# Designing an antibody against phosphatase YidA

The target is YidA, a phosphatase from Gammaproteobacteria; the sequence used may cover only part of the protein.

Target sequence: MAIKLIAIDMDGTLLNPQHEITPAVKSALDRARQQGVSIVLTTGRPFVGIQRYLMELDMQTPGQYAISNNGALVHQAEDGECVAESDADL

The binder is an antibody Fv, with heavy (HC) and light (LC) chains numbered sequentially rather than by an antibody scheme.

Starting design: VH: DVQLKQSGPGLVQPSQSLSITCTVSGFSLTDSSVHWVRQSPGKGLEWLGVIFESGRSRYNAAFISRLTISKDNSKSQVFFKMNSLQANDTGIYYCGRRDKKTGIDYWGQGTSVTVSS VL: DIQMTQTTSSLSASLGDRVTISCRASQDYDLVINWYQQKPDGTVKLLIYYASRLYSGVPSRFSGSGSGTDYSLTISNLEQEDIATYFCQQFFVYSSTFGGGTKLEIK

Computed backbone of the complex, before any changes:
Amino acid sequence: MAIKLIAIDMDGTLLNPQHEITPAVKSALDRARQQGVSIVLTTGRPFVGIQRYLMELDMQTPGQYAISNNGALVHQAEDGECVAESDADL
Amino acid sequence: DVQLKQSGPGLVQPSQSLSITCTVSGFSLTDSSVHWVRQSPGKGLEWLGVIFESGRSRYNAAFISRLTISKDNSKSQVFFKMNSLQANDTGIYYCGRRDKKTGIDYWGQGTSVTVSS
Amino acid sequence: DIQMTQTTSSLSASLGDRVTISCRASQDYDLVINWYQQKPDGTVKLLIYYASRLYSGVPSRFSGSGSGTDYSLTISNLEQEDIATYFCQQFFVYSSTFGGGTKLEIK
Repeated sequence: MAIKLIAIDMDGTLLNPQHEITPAVKSALDRARQQGVSIVLTTGRPFVGIQRYLMELDMQTPGQYAISNNGALVHQAEDGECVAESDADL
Repeated sequence: DVQLKQSGPGLVQPSQSLSITCTVSGFSLTDSSVHWVRQSPGKGLEWLGVIFESGRSRYNAAFISRLTISKDNSKSQVFFKMNSLQANDTGIYYCGRRDKKTGIDYWGQGTSVTVSS
Repeated sequence: DIQMTQTTSSLSASLGDRVTISCRASQDYDLVINWYQQKPDGTVKLLIYYASRLYSGVPSRFSGSGSGTDYSLTISNLEQEDIATYFCQQFFVYSSTFGGGTKLEIK
């Protein structure tokens, strides 16, 4: 058994049309994390647009990450520090 | 009970440095970040910077060249130093604890700073 | 940066009134919006976080609402101790911005 990480797109998967995380989705994420699965939020938004949901999910802790700007930036969820930058060669 | 107590000079001459010590109690600096905010007549409340649990600091871009925030976890003290003060730096300077679930929930009493012309 | 605008800089009301203070954000990123009270002596307290959640120990006559770019703080049944300046904040973990404040006076 080796599922270690799930990347979740915020718009259209994590959030309902009202931009909320439903109780059912939160419960499913909590169960996955209890089983040792890492959750990574991904979005086209800048990090300021992720922060609220990291706070709501209790993900602003060491070892958690979020991906912003359509995969261009990887942040530590705790403090928003950018720890990787993707630059697609064009 | 959570408290932040501020010390430091209230009158500063132009081009001098401002130093404020924020001494905290009721929580550990390894568990919470501390933010700095000032209030001035011309600009209202203005966020200046933060020191995180890890000891890393981040600054408002307008202040990064002259502001240093540091701490000593064992003494429960946060140190604020801003260089090259001018008249428009006159105001009240606050430190505040950030609770990760809410916001800046406990504030220091403020340090009134006057930069004489 | 996200700019926060409080167009009303001062406001007078009577004891027992219902007062609403407005705050507008320059952009909509599902922001974290907090409200603070600053007493005349300079004491600052957190009232509301996440736009609408009441901070522990804050009287229930305070409430917050709003989403997108438009947010408000409501004080029902105004009391003498509510004489203060009220600030909204767009909270971001390493860059925050505040509204200009609304000074509330009791007439």

The site spans a helical stretch from F47 to E56, nearby residues such as H19, R45 and Q60, and an acidic loop from E78 to E81. Binder residues always carry HC or LC, and unprefixed residues belong to the target. All structures and binding outcomes here come from computer prediction, and none from an experiment. Each mutant is compared with the template, the best design so far, which stays in place unless a replacement is stated.

## CDR-L3 and its partners around the acidic loop

What happens with HC R56->A + LC D30->P + LC Y94->W? HC R56 forms salt bridges with D79 and E81, and LC Y94 rests on D79 and G80. LC D30 hydrogen bonds to H19 and Y53 and pairs with R45.

Prediction: Affinity is much lower, and the mutant has no reliable placement on the target. Losing charge pairs on both sides of the site is a plausible cause, but no single change can be blamed.

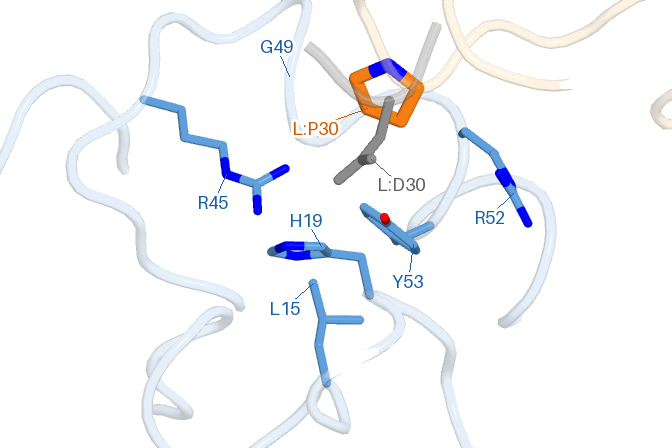
LC D30->P near target H19, R45 and Y53, with the old side chain gray, the new one orange and target residues blue. These views use one predicted model apiece and draw its polar contacts as dashes; the description keeps to bonds found in a majority of the models.

How does HC K101->R + LC F92->Y + LC Y94->L fare? HC K101 pairs with D58, LC F92 lies against F47, V48 and Q51, and LC Y94 covers D79 and G80.

Prediction: The modelled interface holds steady. Arginine keeps the salt bridge, tyrosine keeps F47 and V48, and leucine retains only G80. The lost packing seems to matter little.

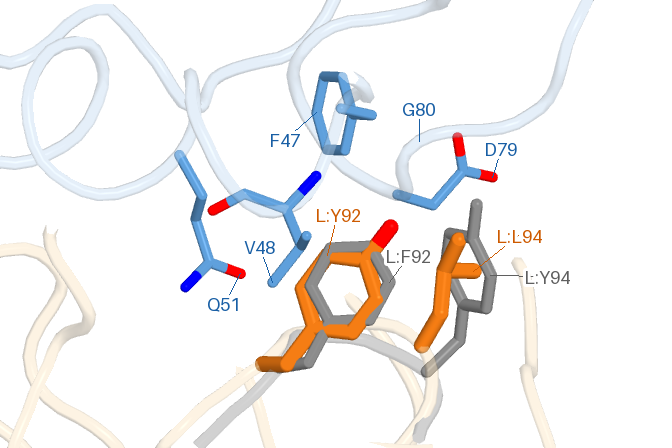
LC F92->Y + LC Y94->L beside target F47, V48, Q51, D79 and G80.

What about LC Y94->R alone, replacing the ring that sits on D79 and G80?

Prediction: Affinity is higher, and this mutant becomes the template. Arginine keeps the packing, hydrogen bonds to the backbone of both residues and forms a salt bridge with E81. HC F52 and HC S54 also reach E78, and HC R56 reaches Q76. A long, positive hydrogen-bond donor probably suits this acidic loop better than a neutral ring.

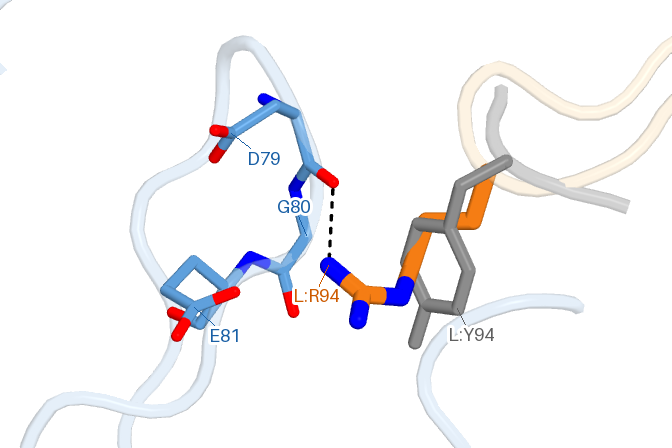
LC Y94->R beside target D79, G80 and E81.

Next, what does LC F91->Y + LC V93->P + LC R94->Y do? LC F91 and LC V93 both hydrogen bond to Q51 through their backbones, while LC R94 holds the acidic loop.

Prediction: The modelled interaction gets weaker. Tyrosine at LC 94 packs on F47, D79 and G80 without arginine's polar bonds. Proline, which has no backbone NH, loses the bond to Q51, and LC Y91 leaves M55. Any of these losses could contribute.

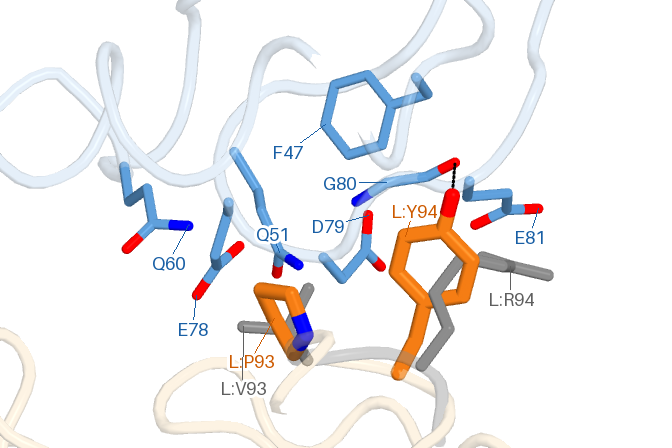
LC R94->Y + LC V93->P near target F47, Q51 and D79 to E81.

Where does HC E53->G + LC F92->Y + LC R94->L lead? HC E53 sits near the like-charged E78, LC F92 touches F47, V48 and Q51, and LC R94 pairs with E81.

Prediction: The modelled interface deteriorates. Glycine makes no lasting contact, tyrosine adds a hydrogen bond to the V48 backbone, and leucine touches only G80. Losing the arginine is the likeliest cause.

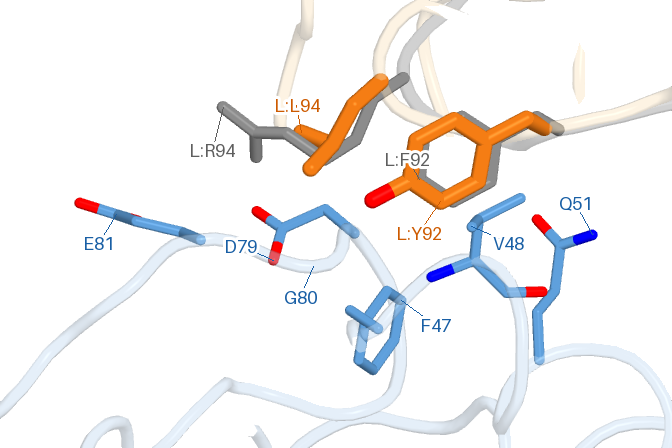
LC F92->Y + LC R94->L near target F47, V48 and D79 to E81.

And LC F92->Y by itself, at the ring facing F47, V48 and Q51?

Prediction: Affinity is about the same. Tyrosine stays on F47 and V48 but leaves Q51, and HC R98 loses its hydrogen bond to Q60. Either ring appears adequate for this hydrophobic patch.

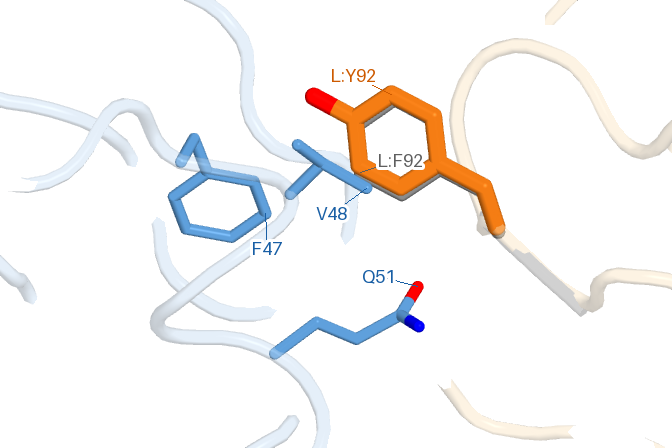
LC F92->Y beside target F47, V48 and Q51.

## The heavy-chain loops

What comes of HC K100->R + HC I104->M + LC F92->Y? HC K100 only grazes M55 and D58, HC I104 has no regular target contact, and LC F92 lies on the hydrophobic patch.

Prediction: The modelled interaction gets stronger, and all three changes enter the template. HC R100 packs against T61, HC M104 stays off the target, LC Y92 covers F47 and V48, and HC S54 gains a backbone hydrogen bond to E78. Since the tyrosine alone was neutral, the HC changes probably matter, though their effects cannot be separated.

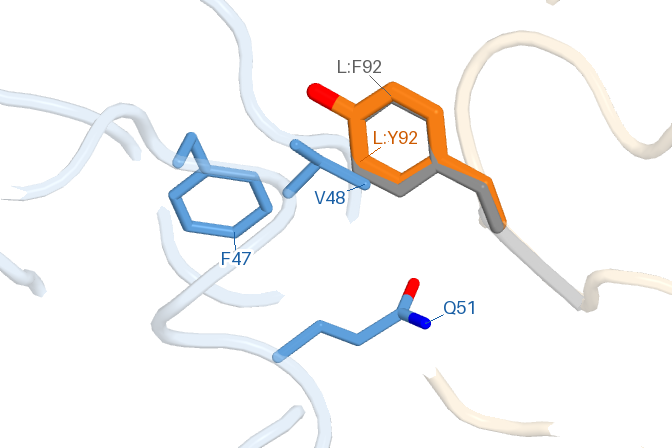
LC F92->Y with target F47, V48 and Q51.

How does the template respond to HC E53->G + HC S57->T? The glutamate lies near E78, and the serine makes no consistent contact.

Prediction: The modelled interface is essentially unchanged. Glycine just brushes E78, and threonine remains clear of the target.

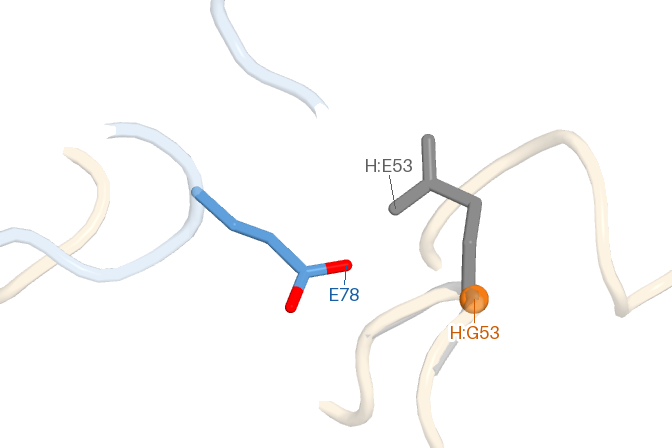
HC E53->G near target E78.

What if HC E53->G, beside the negative E78, is the only change?

Prediction: Affinity again stays level. Glycine hardly reaches E78, and the result suggests that the repulsion it removes costs little.

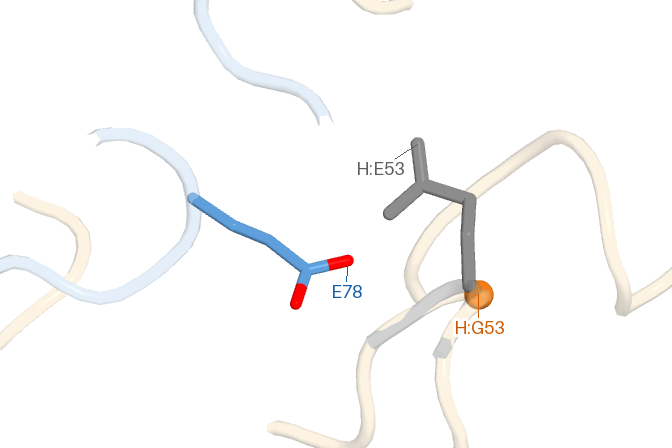
HC E53->G and target E78.

## The light chain along the helix

What is the effect of LC Y29->F + LC L31->N? The tyrosine packs against P46 and V48, while the leucine skims V48.

Prediction: The modelled interaction is about as strong as before. Phenylalanine keeps the same packing, and asparagine makes no stable contact. Neither the hydroxyl nor the leucine seems necessary.

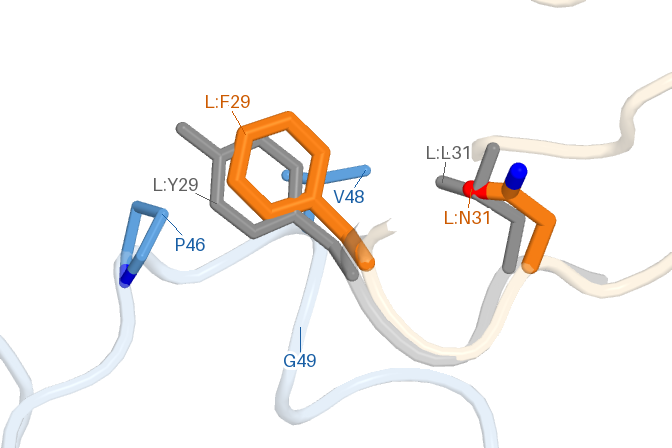
LC Y29->F + LC L31->N near target P46, V48 and G49.

What follows from LC V32->G, where valine sits against R52 and M55?

Prediction: The modelled interface deteriorates sharply. Glycine loses that packing, and contacts shift elsewhere: LC D30 picks up R52 and HC E53 picks up P62, while LC Y29 leaves P46, HC R58 leaves D79 and HC R98 leaves Q60. The valine probably seats the antibody on the helix, and glycine may also loosen the loop.

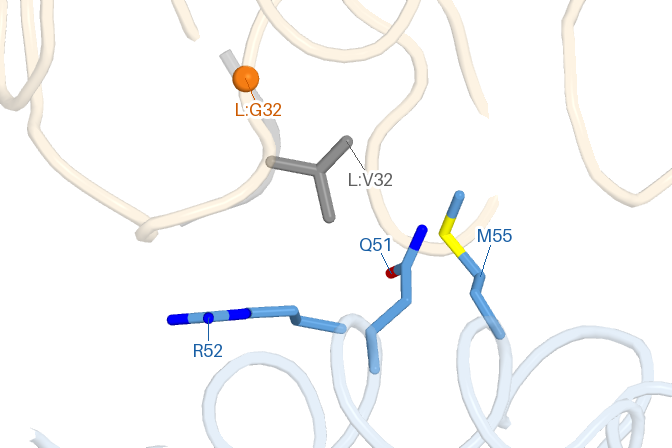
LC V32->G beside target Q51, R52 and M55.

And LC L31->P, next door, where leucine only grazes V48?

Prediction: Affinity barely moves. Proline makes no lasting target contact, so this position again looks peripheral.

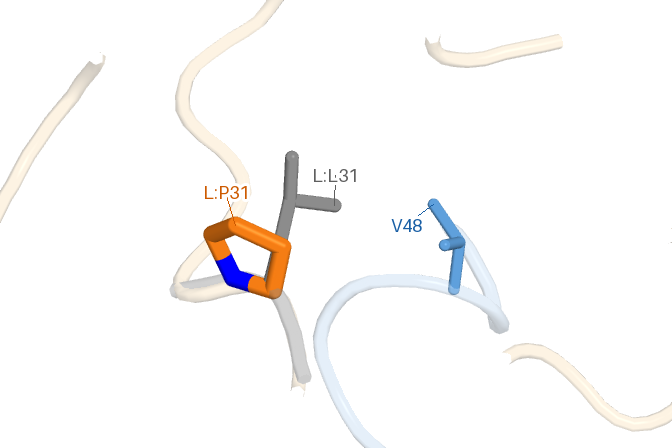
LC L31->P near target V48.

How about LC F91->Q + LC Y92->F? LC F91 packs on Q51 and M55 and bonds to Q51 through its backbone, and LC Y92 covers F47 and V48.

Prediction: The modelled interface is comparable. Glutamine loses the packing but keeps the backbone bond, and phenylalanine covers the same patch. At LC 91, the backbone may count for more than the ring.

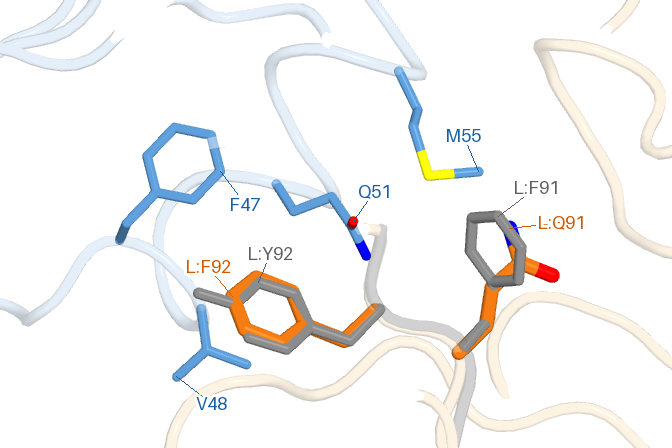
LC F91->Q + LC Y92->F near target F47, V48, Q51 and M55.

## CDR-H2 and other positions across the interface

What does HC F52->V do at the ring lying on E78 and D79?

Prediction: The modelled interaction is unchanged. Valine touches both residues, and HC E53 gains a backbone hydrogen bond to E78. A smaller hydrophobic group apparently suffices.

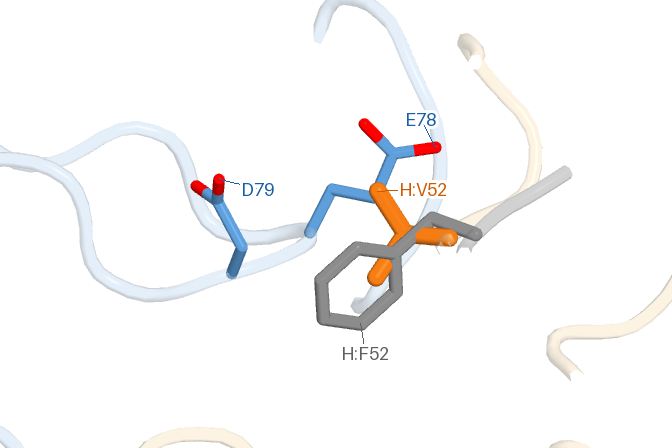
HC F52->V beside target E78 and D79.

What results from HC E53->G + HC R98->D? HC E53 neighbours E78, and HC R98 hydrogen bonds to Q60.

Prediction: Affinity is higher, and both changes join the template. Glycine scarcely touches E78, aspartate has no steady target contact, and LC V32 and LC F91 lose packing on M55 and Q51, respectively. The glycine alone was neutral, which points to the aspartate or the combination. The contacts do not explain the gain.

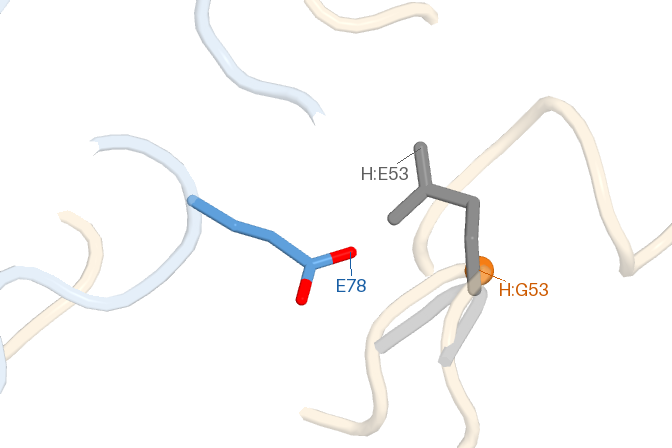
HC E53->G near target E78.

How does LC D30->N + LC V93->F turn out? LC D30 engages H19, R45 and Y53, while LC V93 touches Q51 and D79 and bonds to Q51 through its backbone.

Prediction: The modelled interaction gets weaker. Asparagine keeps Y53 and bonds to the G49 backbone, but loses H19 and the R45 salt bridge. Phenylalanine extends to F47 and Q60, while HC R58 leaves D79 and LC Y29 leaves P46. The missing charge, the added bulk or both may be responsible.

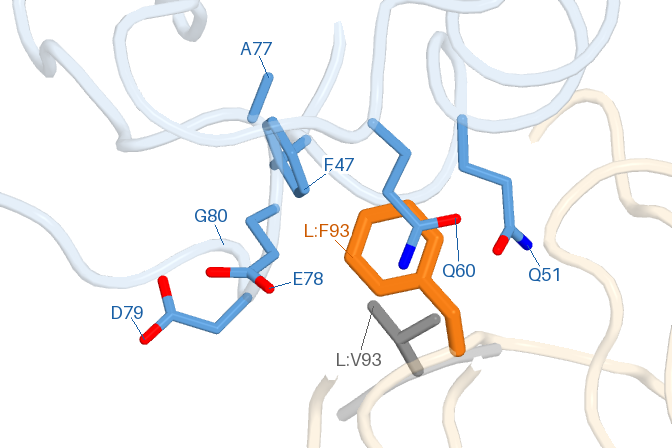
LC V93->F near target F47, Q51, Q60 and D79.

What happens with HC D31->S, where the aspartate has no regular target contact?

Prediction: Affinity is much the same. Serine also stays away from the target.

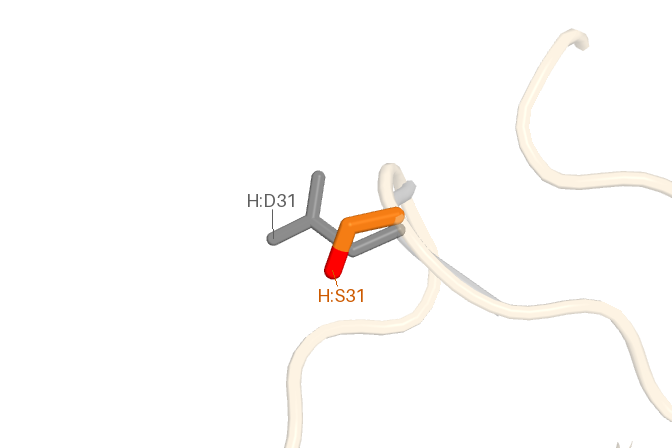
HC D31->S, with no target residue close enough to draw.

## What the target wants

The best design carries HC E53->G + HC R98->D + HC K100->R + HC I104->M + LC F92->Y + LC Y94->R. Its predicted affinity is much higher than at the start, and confidence in the modelled interface is moderate.

Best design: VH: DVQLKQSGPGLVQPSQSLSITCTVSGFSLTDSSVHWVRQSPGKGLEWLGVIFGSGRSRYNAAFISRLTISKDNSKSQVFFKMNSLQANDTGIYYCGRDDRKTGMDYWGQGTSVTVSS VL: DIQMTQTTSSLSASLGDRVTISCRASQDYDLVINWYQQKPDGTVKLLIYYASRLYSGVPSRFSGSGSGTDYSLTISNLEQEDIATYFCQQFYVRSSTFGGGTKLEIK

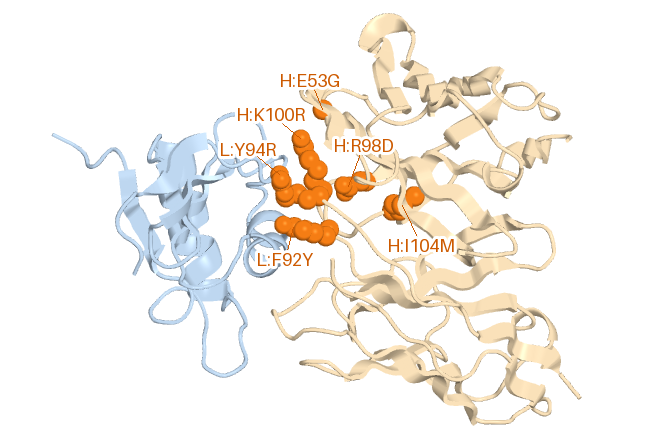
The final complex, with the target pale blue, the binder pale orange and side chains that differ from the start as orange spheres.

The predictions favor positive side chains facing the acidic loop. Arginine at LC 94 has the clearest support, and HC R56 and HC R58 also pair with the loop. Along the helix, they favor valine at LC 32 against R52, an aromatic ring at LC 29 and LC 92 over P46 to V48, and backbone bonds from LC 91 and LC 93 to Q51. Aspartate at LC 30 appears to suit H19, R45 and Y53, although it was never changed alone. The favored CDR-H3 has HC D98, HC R100 and HC M104, whose individual roles remain uncertain.

HC 31, HC 52, HC 53 and LC 31 tolerate the replacements tried. The predictions argue most directly against glycine at LC 32. Less certainly, because these changes came in groups, they discourage removing the charge at LC 30 or HC 56 and placing proline or phenylalanine at LC 93.